Redesigning a nanobody against a NUDIX hydrolase, edit by edit

The target is a NUDIX hydrolase from the Terrabacteria group. Every structure and outcome below is a computed prediction; none was measured in an assay.

Target sequence: MNTHCSYCGTAFAPDQPWPRACADCGNTSYRNPLPVAVILLPVDEGLLVQRRDIEPRRGELALPGGFIEVGESWQEAAVRELREETGVRTDVAGVRLFDALSAPDGTVLIFGLAAWTPSTALPPVAATAEATEFLVIDQAQELAFPLHTQVVARYFNGG

Starting nanobody, numbered straight along the chain: EVQLQESGGGLVQAGGSLRLSCAASGSLSSSDTVGWYRQAPGKQREVVAVIFVSGGTKYVDSVKGRFTISRDNAKNTVYLQMNSLKPEDTAVYYCNVRNIKNLSLEEWGKGTLVTVSS

Co-folded model of the target and the binder:
């Protein structure tokens, strides 16, 4: 990925610095951080999390989330990923920005805070393609990803 | 597997009071969140009041100050005291129990009708 000019297909040198000017067509290719939306869904007195069933960190707990696609807002992506990964639905209009953080791996994570949901409004727990279950944590704890751990700690400290 | 039975519904004039009870067929866990919900004709079921495992409570704005949820674990019973009733409170009222440590453990009652006449 990113080894060839995005305009004409000519190969770049393997260690050519970014942004990359193409020797053949003169166009410049860029490498941008990848945008990720993550959702904090308050449930009762805690937060909804999922047990991952994909790499990396299969079997560990994480907040629902995934890449923001072209053509949707970050709020829409957060709600879509929640639904796809857990089956849980929430209104996009209730999602507010909670935090935005950069990961060392070149992603930008946008954390949205959804409207409070009673646990009794959640669907039955079921596995999905990306998660074996969802559950509610009632206090800060270590999650699969350091930035998820950080954001959850902020939430439970009053954030 | 807990089964829930609501009682205490009926016809009451505006301004009146009713107390709903929800009796559980087995022991309610200290990990159970209990709630009262209502469904008016032609509308979706909505939360009315919830009592959390901590003992904390939450109410929908339209009933704050008028309704009180409580639980008696020794009697395996949850109550909803409804005061200053309004015609807008007319609905079928349901209780629900869900274990916060194991969300697959959930039960709904069959409902009790509350009718508030003007």
């Amino acid at each position: 990925m990113n080894t060839h000019c995005s305009y004409c297909g000519t190969a770049f040198a393997p260690d050519q610095p970014w942004p990359r000017a193409c020797a053949d067509c003169g166009n410049t290719s860029y490498r941008n951080p990848l945008p990720v939306a993550v959702i904090l869904l308050p449930v009762d007195e805690g937060l909804l999390v999922q047990r991952r069933d994909i790499e990396p960190r299969r079997g560990e707990l994480a907040l629902p989330g995934g890449f923001i696609e072209v053509g949707e807002s970050w709020q829409e992506a957060a709600v879509r990923e929640l639904r796809e990964e857990t089956g849980v639905r929430t209104d996009v209009a209730g999602v507010r920005l909670f935090d935005a953080l950069s990961a060392p791996d070149g992603t930008v994570l946008i954390f949205g805070l959804a409207a409070w949901t009673p646990s009794t409004a959640l669907p039955p727990v079921a596995a999905t393609a990306e998660a074996t279950e969802f559950l509610v944590i009632d206090q800060a704890q270590e999650l699969a990803f350091p930035l998820h751990t950080q954001v959850v700690a902020r939430y439970f400290n009053g954030g | 597997e807990v089964q829930l039975q609501e009682s205490g519904g009926g016809l009451v004039q505006a301004g009146g009071s009713l107390r709903l009870s929800c009796a559980a067929s087995g022991s309610l866990s200290s990990s159970d969140t209990v709630g009262w919900y209502r469904q008016a004709p032609g509308k979706q079921r909505e939360v009315v009041a919830v009592i959390f495992v901590s003992g904390g409570t939450k109410y929908v704005d339209s009933v704050k100050g008028r309704f009180t949820i409580s639980r008696d674990n020794a009697k395996n019973t949850v109550y909803l005291q409804m005061n200053s009733l309004k015609p807008e409170d007319t609905a079928v009222y349901y209780c629900n129990v869900r274990n916060i440590k194991n969300l697959s453990l959930e039960e709904w009652g069959k409902g009790t009708l509350v009718t508030v006449s003007s």

The first candidate carried S54D and N96P. In the starting design, the binder's Ser54, in CDR2, hydrogen-bonded to the target's Glu45, and its Asn96, in CDR3, rested against the target's Thr120. The pair was evaluated for its effect on binding to the target, and the predicted call is unfavorable, so the starting design remained the incumbent. The binder settled in a different pose, with neither new residue in lasting contact. Asp54 would bring a negative charge towards the acidic Glu45, a likely source of repulsion.

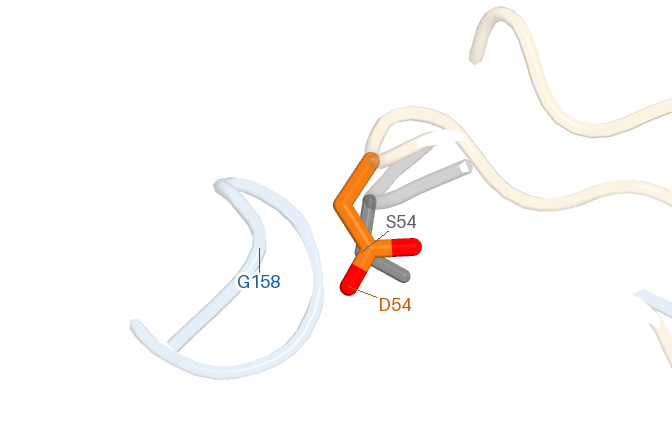
Close-up of S54D, with the old side chain gray, the new one orange and the target's Gly158 blue. These views use one predicted model apiece and draw its polar contacts as dashes; the text goes by what most predictions agree on, which may be fewer bonds.

The next candidate combined T33V, I100K and N102R. Binder Thr33, in CDR1, hydrogen-bonded to target Asp44; Ile100, in CDR3, lay against Asp44 and Val136; Asn102 touched nothing steadily. The triple variant, modelled in complex with the target, is seemingly a much weaker binder, and the incumbent stood. The model gave no arrangement trustworthy enough to read contacts from. One plausible factor is that valine's side chain cannot form the hydrogen bond that Thr33 made to Asp44.

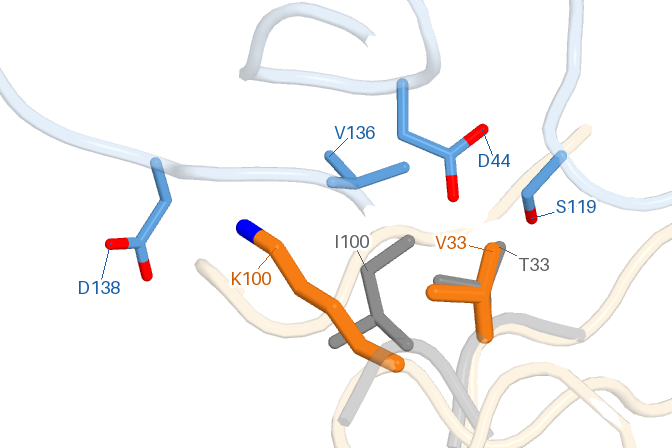
Close-up of T33V and I100K beside target residues Asp44, Ser119, Val136 and Asp138.

S54T and R98T came together next. Ser54 held its hydrogen bond to Glu45, while the side chain of Arg98, in CDR3, hydrogen-bonded to the target's backbone at Ser119 and Leu122 and lay over Ser119 and Thr120. Regarding the target, this variant was predicted to be a far worse binder than the incumbent, which was kept. Its pose was too uncertain to interpret, so the contacts cannot say which edit mattered.

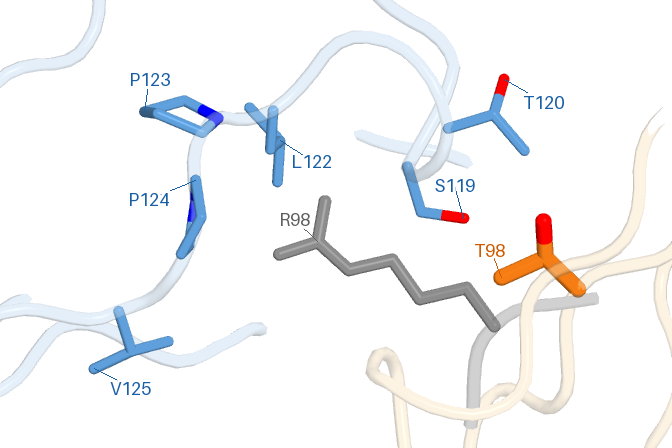
Close-up of R98T beside target residues Ser119, Thr120, Leu122, Pro123, Pro124 and Val125.

I100V was tried alone. Ile100 still sat against the target's Asp44 and Val136. The predicted binding outcome for I100V, with the incumbent as the point of comparison, is a loss, and the edit was dropped. Val100 made no lasting contact, and the binder's Leu103 also came away from Val136. Valine is one carbon smaller than isoleucine, which may leave it short of this surface.

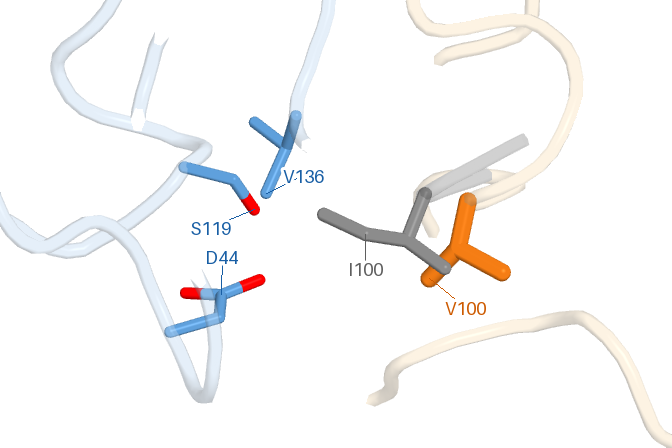
Close-up of I100V beside target residues Asp44, Ser119 and Val136.

L103S, S104Y and E106D followed, all in CDR3. Leu103 nestled among the target's Val125, Phe134, Leu135 and Val136; Ser104 grazed Val125, and Glu106 grazed Thr120. The set was evaluated for its effect on binding to the target, and the predicted call is strongly unfavorable; the incumbent was unchanged. No dependable pose emerged. A small, polar serine is probably a poor substitute for leucine against such a greasy patch, though the other two edits may have contributed.

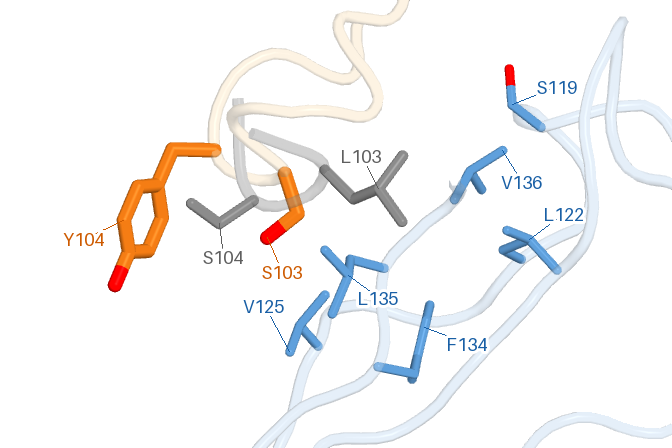
Close-up of L103S and S104Y beside target residues Ser119, Leu122, Val125, Phe134, Leu135 and Val136.

The following candidate paired F52G with L103P. Phe52, in CDR2, covered the target's Asp44, Glu45 and Trp116, and Leu103 occupied the same greasy patch as before. The F52G and L103P variant, modelled in complex with the target, is seemingly a much weaker binder, and neither edit was retained. Again the pose could not be trusted. Glycine has no side chain with which to replace the broad aromatic face of Phe52, a likely but unisolated part of the loss.

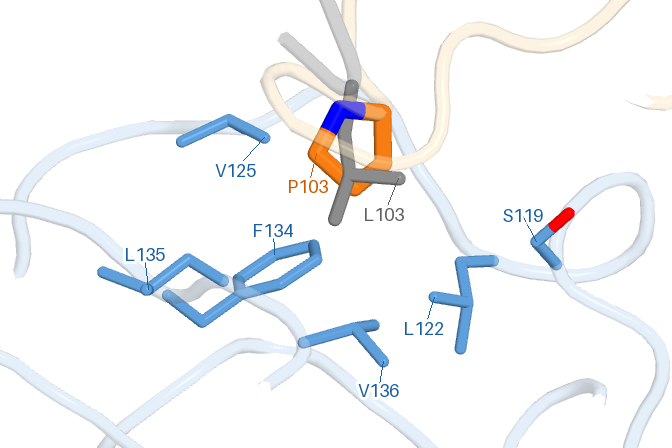
Close-up of L103P beside target residues Ser119, Leu122, Val125, Phe134, Leu135 and Val136.

V53P and R98A were then combined. Val53, in CDR2, had no steady partner on the target; Arg98 still made its backbone hydrogen bonds to Ser119 and Leu122 and lay over Ser119 and Thr120. Regarding the target, this variant was predicted to be a better binder than the incumbent, and it took over that role. Pro53 grazed Glu45, Ala98 grazed Ser119, and Leu103 gained Leu122 but lost Leu135. Thr33 also lost its bond to Asp44, and Asn96 its contact with Thr120. The contacts, fewer overall, do not explain the gain, nor can it be assigned to either edit.

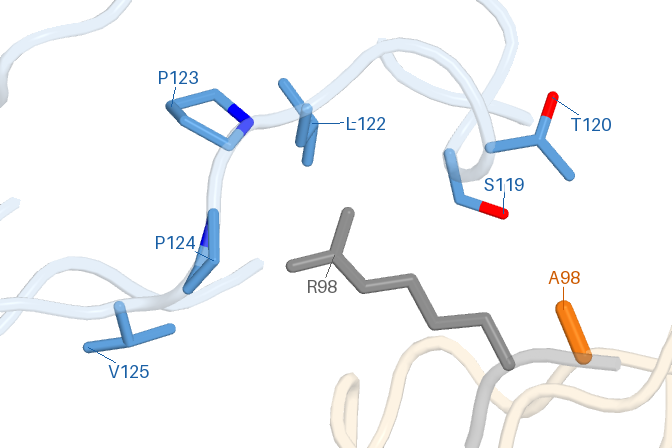
Close-up of R98A beside target residues Ser119, Thr120, Leu122, Pro123, Pro124 and Val125.

On that new background came V34F, N102R and E106I. Val34, in CDR1, and Asn102 had no steady contact with the target, while Glu106 sat against Thr120. The predicted binding outcome for the trio, with the incumbent as the point of comparison, is a gain, and all three edits were carried forward. The pose shifted: Phe34 skimmed Thr120, Arg102 skimmed Phe134 and Leu135, and Ile106 settled on Leu122. Thr33 regained its hydrogen bond to Asp44 and lay against Asp44 and Thr120. In exchange, Ile100 left Asp44, Lys101 lost a salt bridge to Asp138, and Trp108 left Thr120. Swapping a charged glutamate for a greasy isoleucine plausibly suits Leu122, but the three effects were not separated.

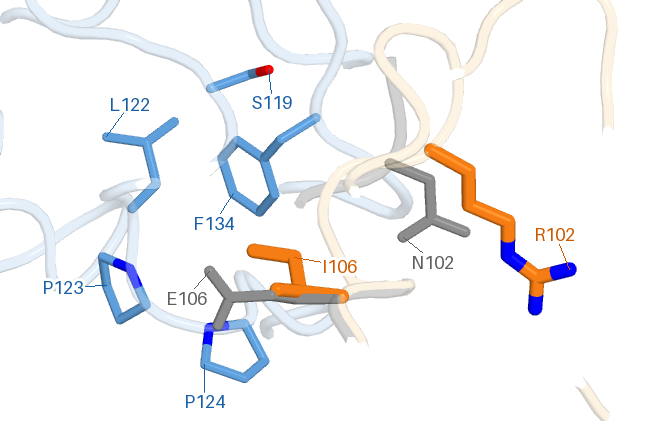
Close-up of N102R and E106I beside target residues Ser119, Leu122, Pro123, Pro124 and Phe134.

L103I was a single edit. Leu103 now touched the target's Leu122, Phe134, Leu135 and Val136, and its backbone hydrogen-bonded to that of Phe134. L103I was evaluated for its effect on binding to the target, and the predicted call is unfavorable, so Leu103 stayed. Ile103 kept everything except the contact with Val136. The two side chains are equal in size but branch differently, which may be enough to cost that contact.

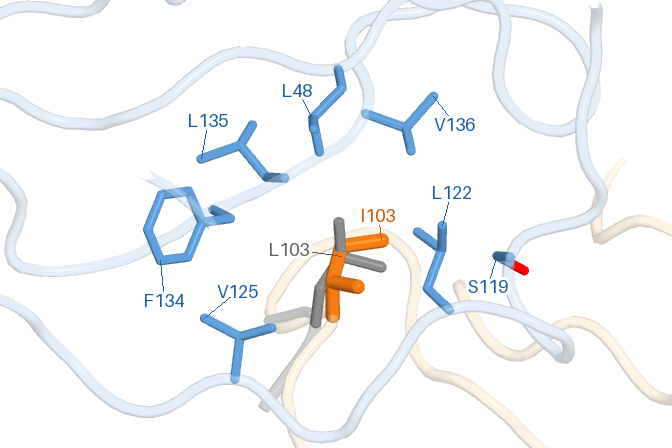
Close-up of L103I beside target residues Leu48, Ser119, Leu122, Val125, Phe134, Leu135 and Val136.

S104G was also tested alone. The backbone of Ser104 hydrogen-bonded to that of target Val125. The S104G variant, modelled in complex with the target, is seemingly a stronger binder, and it became the incumbent. Gly104 lost that bond and only brushed Pro123, Pro124 and Val125, while Ile106 moved against Thr120. Glycine's small size may let the loop sit more comfortably here, though the contacts explain the gain only in part.

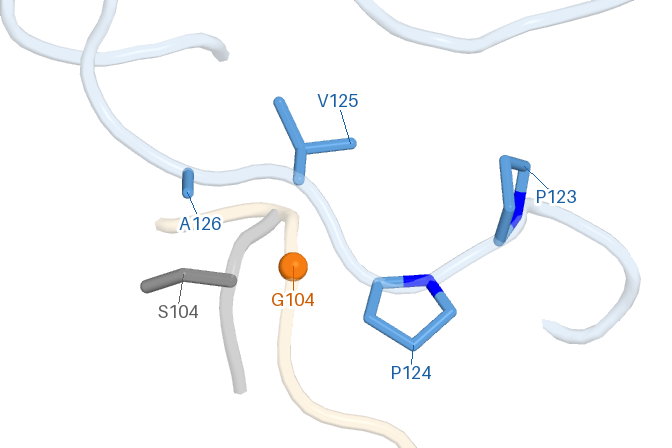
Close-up of S104G beside target residues Pro123, Pro124, Val125 and Ala126.

F34L, N96H and G104S were then tried together, the last restoring the earlier serine. Phe34 skimmed Thr120; the side chain of Asn96 hydrogen-bonded to the backbone of Thr120 and lay against that residue; Gly104 brushed the two prolines and Val125. Regarding the target, this variant was predicted to be a far worse binder than the incumbent, which was retained. Leu34 and Ser104 held no steady contact, and His96 touched Thr120 without the hydrogen bond. Thr33 lost all its contacts, despite new ones from Ile100 to Asp44, Lys101 to Asp138 and Trp108 to Thr120. The edits cannot be told apart.

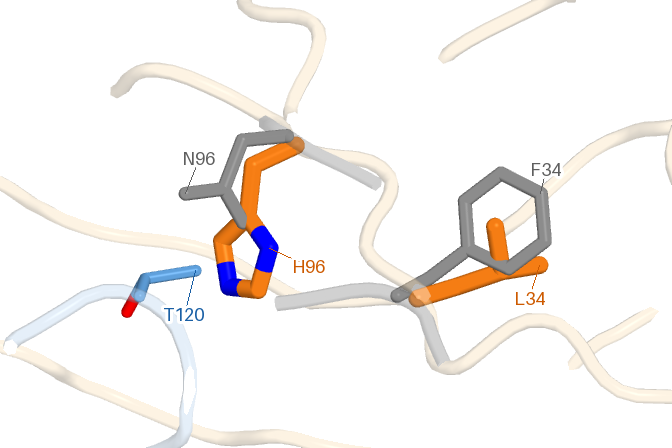
Close-up of F34L and N96H beside the target's Thr120.

I100F and I106L came next. Ile100 lay against Val136 and shared a backbone-to-backbone hydrogen bond with it; Ile106 rested on Thr120. The predicted binding outcome for the pair, with the incumbent as the point of comparison, is a heavy loss, and the incumbent held. Phe100 reached both Asp44 and Val136, but its backbone bond vanished, as did the bond from Lys101's side chain to Val136's backbone and Leu103's contact with Leu135. Leu106 still met Thr120. Phenylalanine's extra bulk may have displaced the loop.

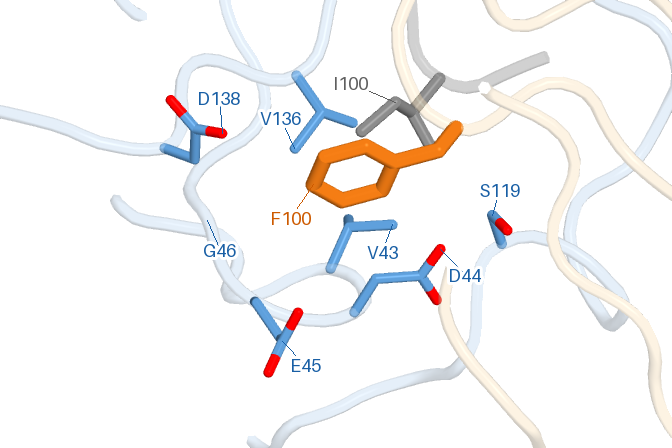
Close-up of I100F beside target residues Val43, Asp44, Glu45, Gly46, Ser119, Val136 and Asp138.

Another candidate joined G56F, A98G and L103F. Gly56, in CDR2, grazed Glu45; Ala98 sat against Ser119 and Thr120; Leu103 kept its greasy contacts and its backbone bond to Phe134. The trio was evaluated for its effect on binding to the target, and the predicted call is strongly unfavorable; nothing was carried forward. The model offered no reliable pose. Phe103 may be too large for the space that leucine fills, but the other edits cloud the point.

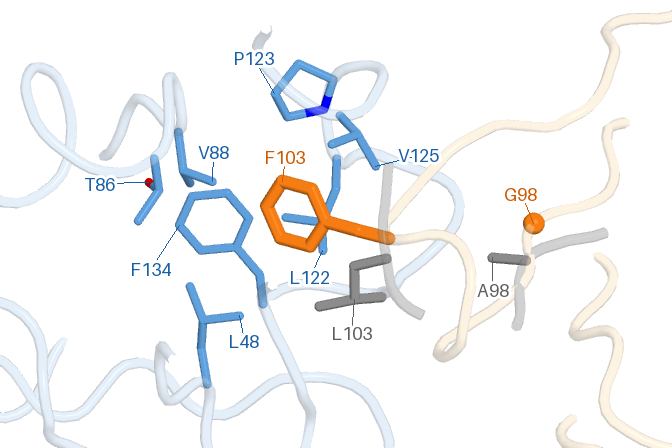
Close-up of A98G and L103F beside target residues Leu48, Thr86, Val88, Leu122, Pro123, Val125 and Phe134.

A98Y and I100Y put two tyrosines into CDR3, replacing Ala98 on Ser119 and Thr120 and Ile100 on Val136. The double variant, modelled in complex with the target, is seemingly a much weaker binder, and the incumbent survived. Tyr98 hydrogen-bonded to Asp44 and touched Thr120, Tyr100 hydrogen-bonded to Asp138, and Val47 met Pro118. Yet Thr33 lost all its contacts, and residue 100 no longer touched Val136. The larger, more polar side chains probably disturbed more than they added.

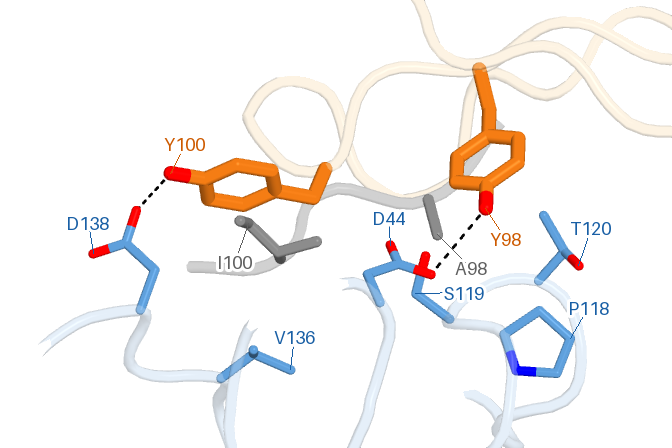
Close-up of A98Y and I100Y beside target residues Asp44, Pro118, Ser119, Thr120, Val136 and Asp138.

K101I was examined by itself. The side chain of Lys101 hydrogen-bonded to the backbone of the target's Val136. Regarding the target, K101I was predicted to be a worse binder than the incumbent, so lysine remained. Ile101 only skimmed Phe134 and Leu135; its side chain cannot form hydrogen bonds, which likely accounts for the loss.

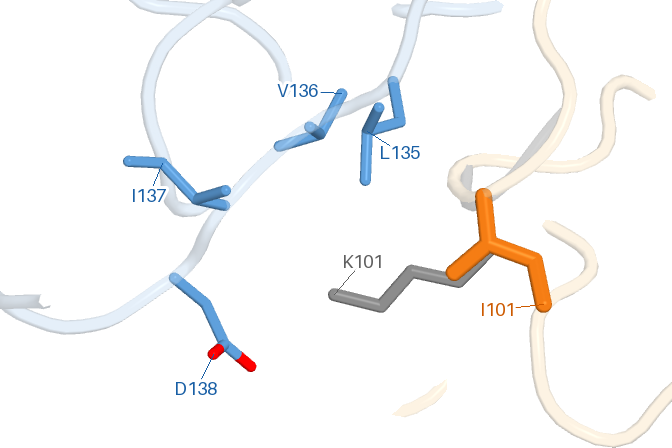
Close-up of K101I beside target residues Leu135, Val136, Ile137 and Asp138.

F34L returned, this time with S54G. Phe34 skimmed Thr120, and Ser54 hydrogen-bonded to Glu45. The predicted binding outcome for the pair, with the incumbent as the point of comparison, is a loss, and both edits were set aside. Leu34 still skimmed Thr120, but Gly54 merely grazed Glu45, and Lys101 lost its bond to Val136. Glycine lacks the hydroxyl that serine offers Glu45, a probable contributor.

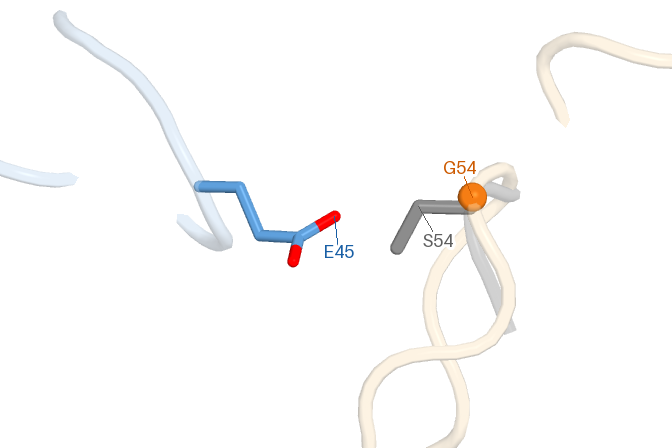
Close-up of S54G beside the target's Glu45.

R102N, alone, restored the starting residue. Arg102 made only marginal contact with Phe134 and Leu135. R102N was evaluated for its effect on binding to the target, and the predicted call is strongly unfavorable; arginine stayed. Asn102 touched nothing steadily, and the backbone bonds of Ile100 to Val136 and Leu103 to Phe134 disappeared, along with Lys101's bond. New contacts from Val47 to Pro118, Val50 to Trp116 and Ile100 to Asp44 did not compensate. Arginine's longer side chain may help hold the loop in place.

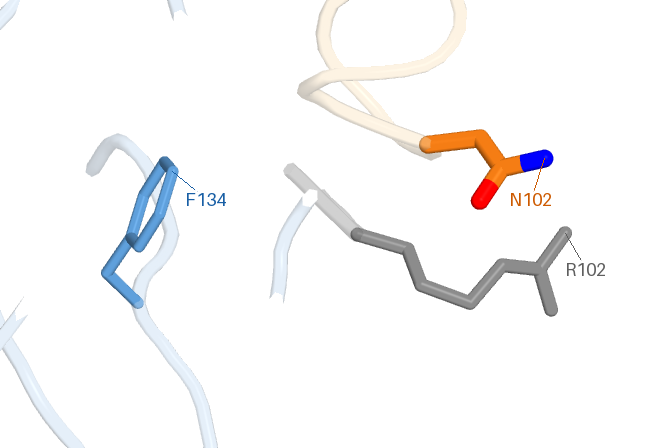
Close-up of R102N beside the target's Phe134.

T33L, F34Y and L103W were combined next. Thr33 hydrogen-bonded to Asp44 and lay against Asp44 and Thr120, Phe34 skimmed Thr120, and Leu103 filled its greasy site. This variant, modelled in complex with the target, is seemingly a much weaker binder, and the incumbent was left as it was. No pose was clear enough to read. Leucine cannot replace the side-chain hydrogen bond of Thr33, one possible cause among three edits.

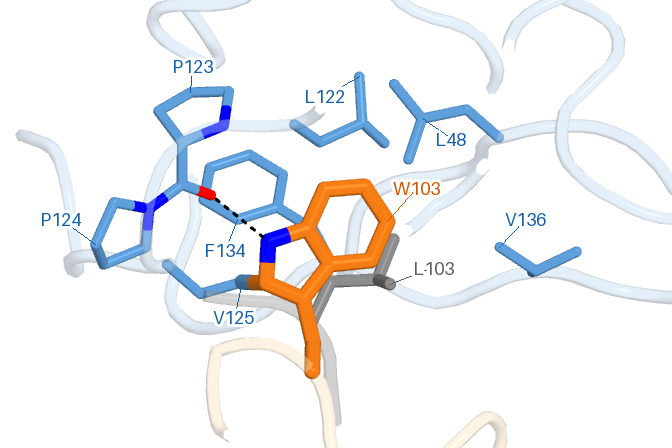
Close-up of L103W beside target residues Leu48, Leu122, Pro123, Pro124, Val125, Phe134 and Val136.

The overall best is therefore the S104G candidate, which also carries V34F, V53P, R98A, N102R and E106I. It is predicted to bind far better than the starting design.

Final sequence: EVQLQESGGGLVQAGGSLRLSCAASGSLSSSDTFGWYRQAPGKQREVVAVIFPSGGTKYVDSVKGRFTISRDNAKNTVYLQMNSLKPEDTAVYYCNVANIKRLGLIEWGKGTLVTVSS

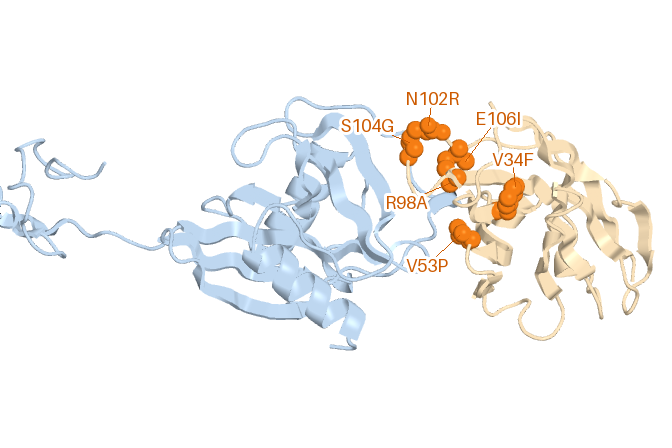
The whole final complex, with the target pale blue, the binder pale orange and the side chains that differ from the start shown as orange spheres.

For this target, the predictions favor a CDR3 that lays greasy side chains along the strand from Phe134 to Val136. Leucine at 103 is the clearest preference: isoleucine alone was worse, and serine, proline, phenylalanine and tryptophan all appeared in losing combinations. Isoleucine suits 100; valine alone was worse, and lysine, phenylalanine and tyrosine fell in company. Lysine at 101 and arginine at 102 are each supported by a single-edit loss, as is glycine at 104 by a single-edit gain. Small alanine at 98 and greasy isoleucine at 106 arrived in winning groups, so their own shares remain uncertain.

Around the acidic loop, the predictions favor side chains that can hydrogen-bond: threonine at 33 for Asp44 and serine at 54 for Glu45. Phenylalanine at 52 covers that loop and Trp116, and asparagine at 96 bonds to Thr120, though neither was tested alone. The things to avoid are negative charge near Glu45, polar or oversized replacements at 100 and 103, and trading away the hydrogen bonds of CDR3 for new contacts elsewhere.